# Mutations in a minibinder against a Bacteroidota outer membrane protein

The target is an outer membrane protein beta-barrel domain-containing protein from Bacteroidota.

Target sequence: MKKRKLWQKVCSAILSVGALLFSQSTAQAQSNLPGLLLKIGLHLEQVALPGVSGLKYGLNPGILIGAEYQYKSTGKVTLFHSLEYSVSANKSYGANNVFSTYFGPRFVNKDNQISLGVGGGFNLFRPANPLYQNKQTDYVRKATQGKWLAGATVKYGHQFGKYIPYASYGCYVDTPFLNSSSSILPHQFIQVGLKMAGS

Starting binder sequence: SSKEFKYFLKAFFLYMEIIQKLQKEDDEDAREIQSNILQIYQDGGGNLEKLKKYLEERKEYLKKKGSPALKKVEKMLKKVEKVLQ

In silico complex, binder last:
Amino acid sequence: MKKRKLWQKVCSAILSVGALLFSQSTAQAQSNLPGLLLKIGLHLEQVALPGVSGLKYGLNPGILIGAEYQYKSTGKVTLFHSLEYSVSANKSYGANNVFSTYFGPRFVNKDNQISLGVGGGFNLFRPANPLYQNKQTDYVRKATQGKWLAGATVKYGHQFGKYIPYASYGCYVDTPFLNSSSSILPHQFIQVGLKMAGS
Amino acid sequence: SSKEFKYFLKAFFLYMEIIQKLQKEDDEDAREIQSNILQIYQDGGGNLEKLKKYLEERKEYLKKKGSPALKKVEKMLKKVEKVLQ
């Protein structure tokens, strides 16, 4: 009850904060404020420590959707807050359904932007339904496993009018919080997509 | 600094190596092994004795089946045994 319920409460709180921030941005957007950006893209992910050495094992393709809010600033540095959903799948590993929020500085120079974010969220992981074989009589039913995550990202975008194509690199670690002991599994990912004004 | 920390790191990196290499497999037996090793890692937090036990049982099963995944399991089992020494 204690640790499992605590992680569920933490994940709910993260989602609630993201939803409130998105609702606040939506209210501002009805006045045509350019602080809210919607985004869609390809999400390529793998189980790996950060770095290029893991890329030889291939990336699992998927999709990302999300929203970013850019806070107002008078300088070339501003803050952003994002709420993201991504999915990626591998026949051997399973499917990651990742809900995440990132916050950090965004450096803007003319039409170029570089964003650094740290954040967290959760992964509703669906194993590829592999089971221990009958020798131990361990039939593991296919089950969605909740995992807490924490991560960091770097994003580069270039503004073409109201559209901002972008690429990002990030990493996160996740750990199960439902019916399991703690273990840390690192992931790295690449995203390529488009951000655009919400209204 | 301690033997326990050094062992933990060896186990972690061995699990990571195995999980990453198996992500590329198209063979059904290898994909099943990948999924089971991932579950063992998540349940056991890097326990190599549990992994060894699973691989030994899998080796016998694959030998009877005549599966091409047998060589991969034997290679993994050798690596696990080396770390456990």

All structures and binding effects described here come from calculation, not experiment.

## R to H at position 31

Mutating R to H at position 31, in the binder's second helix, gives a poorer predicted binder than the starting baseline. R31 lies against target K91 and S92, whereas histidine reaches only S92. Binder I19 also loses contact with target V47, so the cost may extend beyond the mutated site.

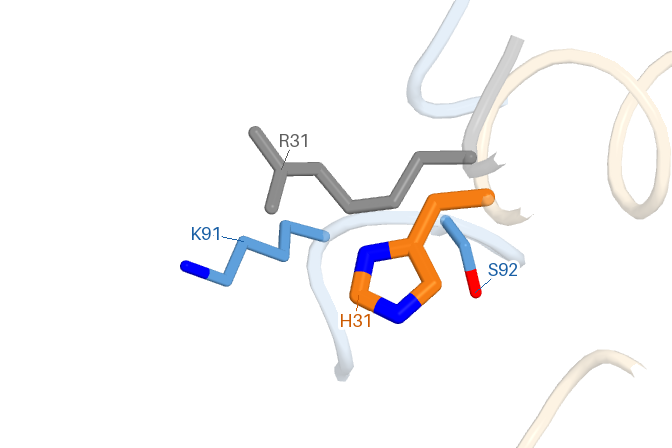
R to H at position 31, with the old side chain in gray, the new one in orange and target K91 and S92 in blue. Dashes in these pictures mark polar contacts in a single prediction; a bond that most other predictions lack is treated as absent in the text.

## L to V at position 22

L to V at position 22, in helix 1, leaves predicted binding about the same and is not kept. Leucine only grazes target S92. The valine backbone hydrogen-bonds to that serine while binder S35 stops doing so, an exchange that may cancel out.

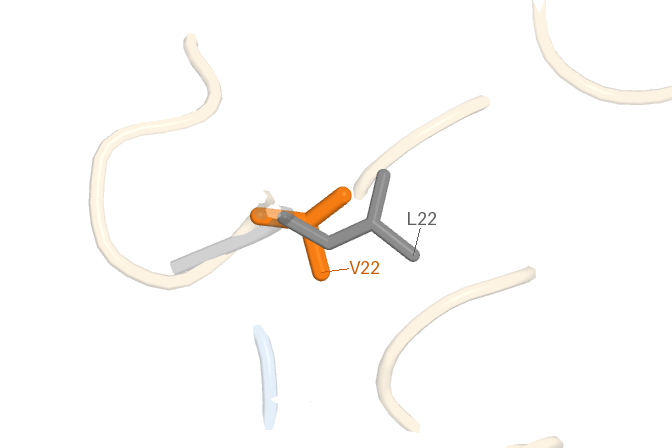
L to V at position 22, with no target residue near enough to show.

## F to I at position 12

The calculation disfavors F to I at position 12, in helix 1. The phenylalanine rests against target L49 and P186, while isoleucine makes no lasting contact. The smaller, branched side chain is still hydrophobic but probably falls short of this nonpolar patch.

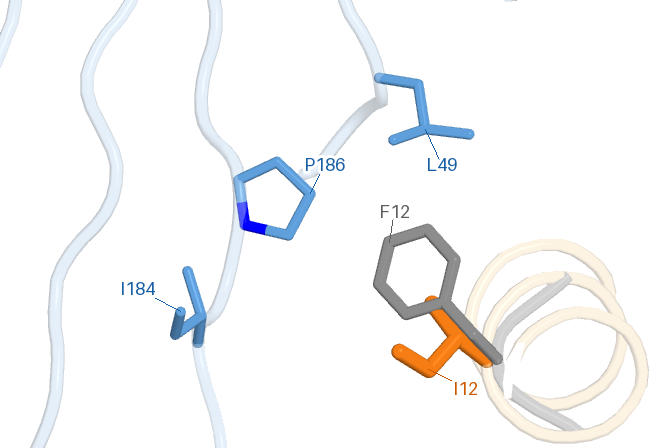
F to I at position 12, beside target L49, I184 and P186.

## N to E at position 36

With N to E at position 36, in helix 2, the modelled interaction gets weaker. N36 sits against target L131 and Y132 and hydrogen-bonds to the Y132 backbone. Glutamate merely brushes L131, perhaps because a longer, charged side chain without an amide donor suits this loop poorly.

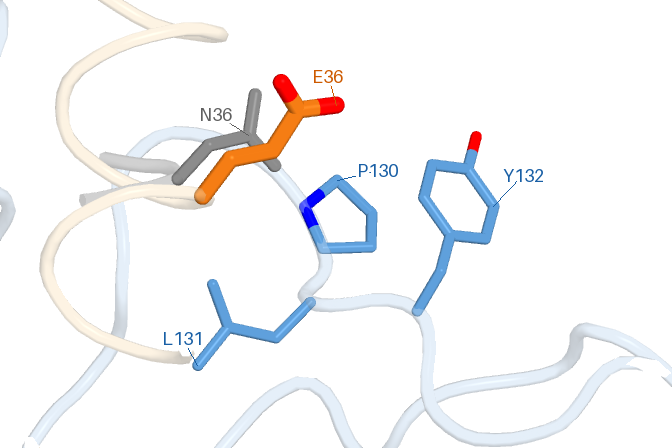
N to E at position 36, near target P130, L131 and Y132.

## R to F at position 31

The variant with R to F at position 31 is predicted to bind more weakly. Phenylalanine retains the contacts with target K91 and S92, and its backbone gains a hydrogen bond to target N129, but binder S35 loses its bond to S92. These contacts do not clearly explain the result, although neither ring tried here matches the flexible, charged arginine.

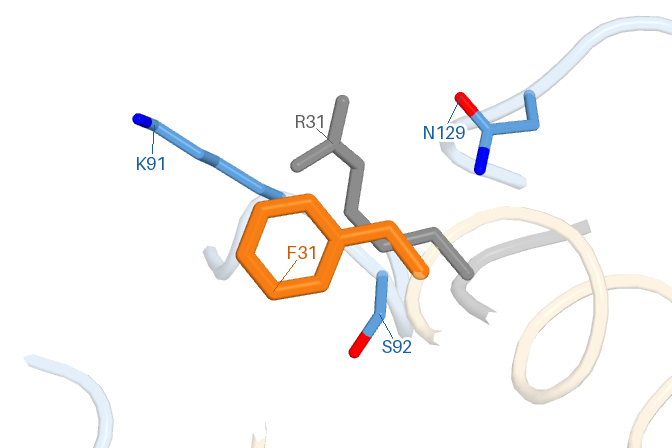
R to F at position 31, with target K91, S92 and N129.

## Q to A at position 42

Q to A at position 42, in helix 2, is disfavored by the calculation. Glutamine hydrogen-bonds to target Q145 and K147, and through its backbone to S183. Alanine instead touches target F177 and L178, and the binder settles differently. The new nonpolar contacts apparently cannot replace the hydrogen bonds.

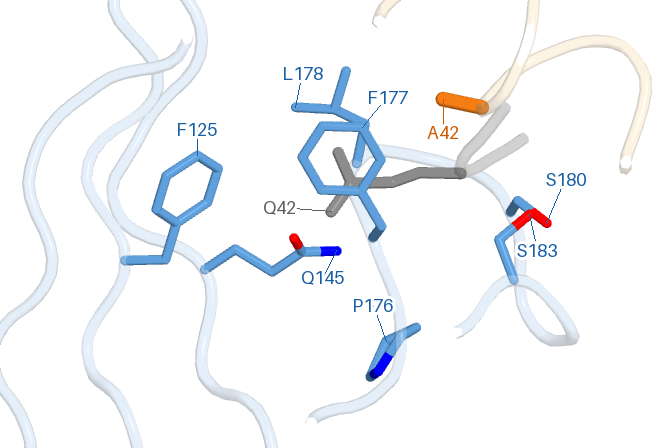
Q to A at position 42, among target residues including Q145, F177, L178 and S183.

## Y to E at position 41

Changing Y to E at position 41, in helix 2, weakens the modelled interaction. Tyrosine lies along target S183, I184 and L185 and hydrogen-bonds to the I184 backbone. Glutamate offers only a hydrogen bond to S183, suggesting that the ring's coverage of this largely hydrophobic stretch matters.

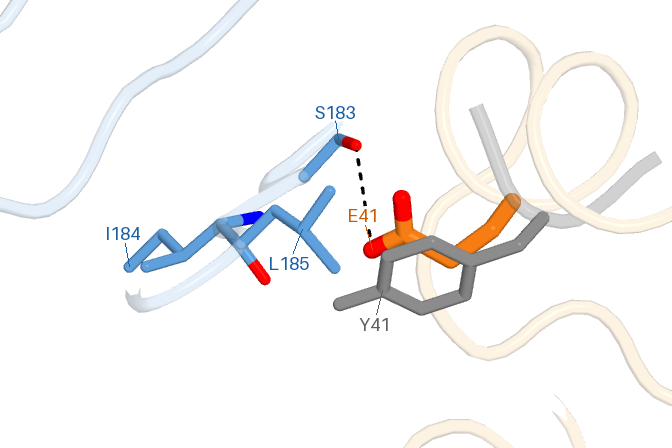
Y to E at position 41, alongside target S183, I184 and L185.

## K to L at position 53

K to L at position 53, in helix 3, is predicted to bind more tightly and becomes the baseline. Neither side chain engages the target consistently. Elsewhere, binder L22 gains contact with target S92 and Y93, and binder Q23 hydrogen-bonds to target N60, while other contacts lapse, including binder F12 with target L49. The benefit is probably indirect, perhaps through how the helices sit together.

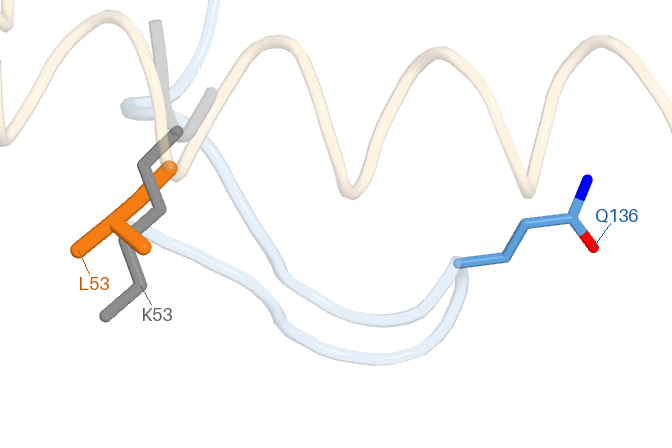
K to L at position 53, with target Q136.

## Q to S at position 42

On the baseline carrying L53, Q to S at position 42 yields a poorer predicted binder. The hydrogen bonds to target Q145 and K147 disappear, serine only skims target N179, S180 and S183, and the binder moves. Together with the alanine variant, this suggests that polarity is insufficient without glutamine's reach.

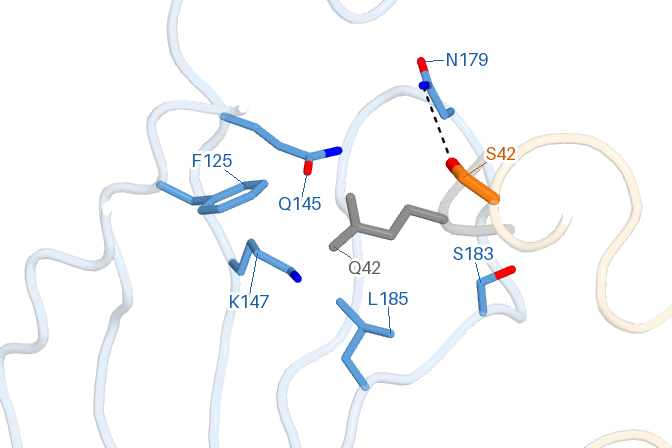
Q to S at position 42, among target residues including Q145, K147, N179 and S183.

## F to Y at position 12

The modelled interaction gets weaker with F to Y at position 12. Phenylalanine rests on target P186 in this baseline, whereas tyrosine makes only glancing contact with L49, I184 and P186. The added hydroxyl may be hard to accommodate on this nonpolar surface, so an aromatic ring alone seems insufficient.

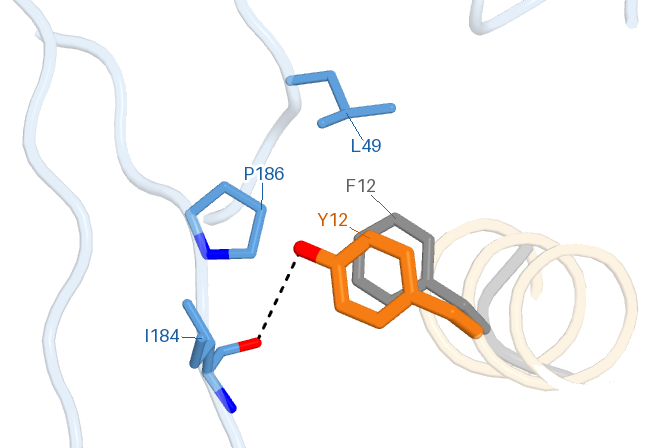
F to Y at position 12, beside target L49, I184 and P186.

## Y to Q at position 61

The calculation favors Y to Q at position 61, in helix 3, and Q61 joins L53 in the baseline. Neither tyrosine nor glutamine maintains contact with the target. Binder Q23 gains contact with target V47 while losing its bond to N60, and the backbone of binder Y41 hydrogen-bonds to target S183. This points to an indirect effect whose cause the contacts do not reveal.

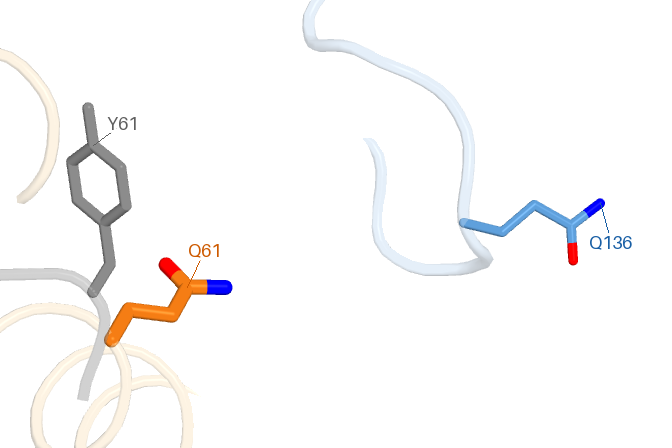
Y to Q at position 61, with target Q136.

## K to H at position 24

K to H at position 24, in helix 1, is predicted to bind more weakly. Lysine lies against target Y57 and hydrogen-bonds to the backbone of target K56. Histidine gives up both for a bond to the Y57 backbone, probably lacking the length and flexibility to do the same work.

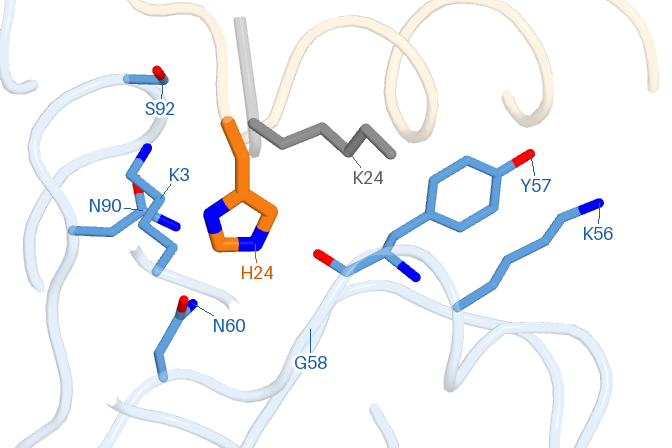
K to H at position 24, near target residues including K56, Y57 and G58.

## K to G at position 21

Predicted binding is essentially unchanged by K to G at position 21, in helix 1, and the baseline keeps lysine. Its contact with target Y57 nearly vanishes with glycine. That contact seems dispensable, possibly because binder Q20 and K24 still cover the ring.

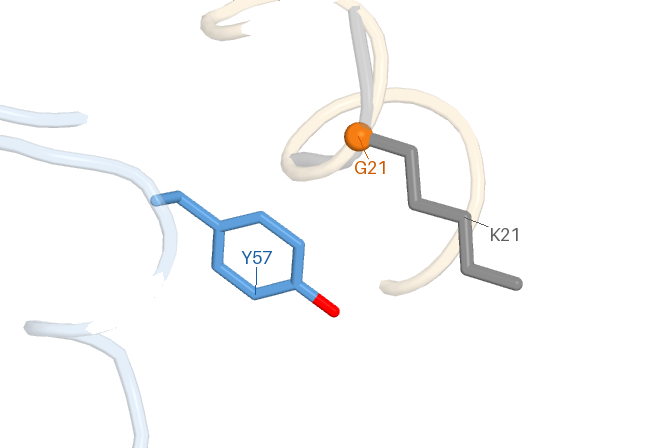
K to G at position 21, next to target Y57.

## Q to N at position 20

Q to N at position 20, in helix 1, gives a far poorer predicted binder. Asparagine keeps the hydrogen bond to the backbone of target V47 and the contact with Y57, but no longer rests against V47. Binder M16 also loses target V47 and A48, and binder I19 loses target L185. Holding the same bond with a shorter side chain may disturb the surrounding hydrophobic fit.

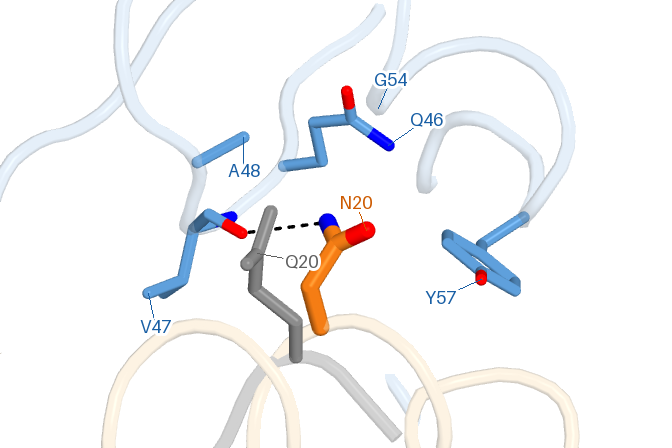
Q to N at position 20, with target residues including V47, A48 and Y57.

## Y to Q at position 41

The calculation strongly disfavors Y to Q at position 41. Glutamine still hydrogen-bonds to target S183 and the I184 backbone, but loses tyrosine's close fit against those residues. As with glutamate, polar bonds appear unable to substitute for the aromatic surface.

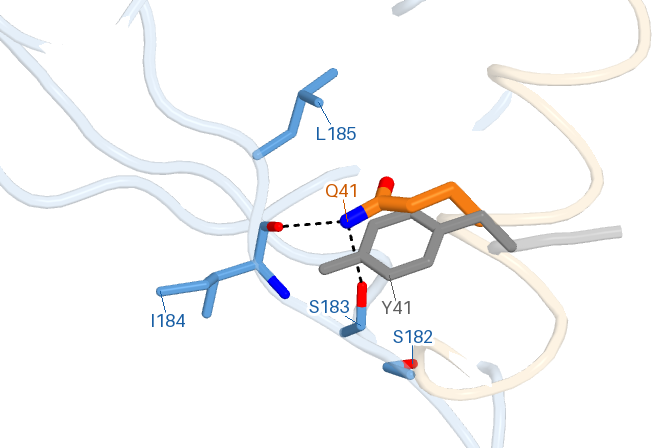
Y to Q at position 41, alongside target S182, S183, I184 and L185.

## I to L at position 40

I to L at position 40, in helix 2, is about neutral in the calculation and is not carried forward. In this background neither isomer is in sustained contact with the target, which may explain the tolerance. A new contact between binder E57 and target K135 brings no evident benefit.

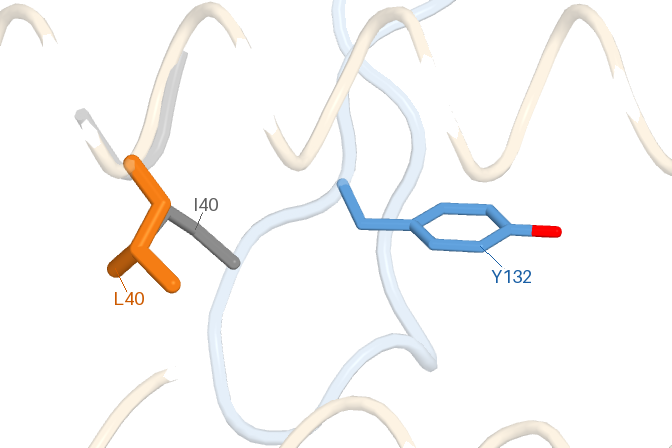
I to L at position 40, near target Y132.

## The design with K to L at position 53 and Y to Q at position 61

The best design carries these two helix 3 mutations. It is predicted to bind far more tightly than the starting binder, and its interface is modelled with confidence.

Final binder sequence: SSKEFKYFLKAFFLYMEIIQKLQKEDDEDAREIQSNILQIYQDGGGNLEKLKLYLEERKEQLKKKGSPALKKVEKMLKKVEKVLQ

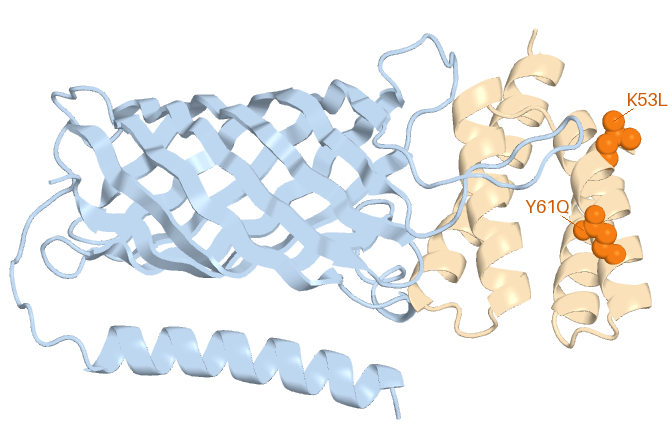
The final complex, with the target in pale blue, the binder in pale orange and the mutated side chains L53 and Q61 as orange spheres.

## What the predictions favor against this target

Helices 1 and 2 carry most of the interface. On helix 1, the predictions favor phenylalanine at position 12 against target P186, glutamine at 20 to both bond to and rest against target V47, and a long lysine at 24 spanning target K56 and Y57. On helix 2, they favor arginine at 31 near target S92, a neutral asparagine at 36 beside target Y132, tyrosine's ring at 41 along target S183 and I184, and glutamine at 42 reaching target Q145 and K147.

The changes to avoid are shorter side chains at 20 or 42, nonaromatic polar residues at 41, isoleucine or tyrosine at 12, glutamate at 36, histidine at 24, and histidine or phenylalanine at 31. Positions 21, 22 and 40 tolerate the mutations tried. The predicted gains come from leaving the interface residues in place and introducing leucine at 53 and glutamine at 61, both outside direct contact with the target.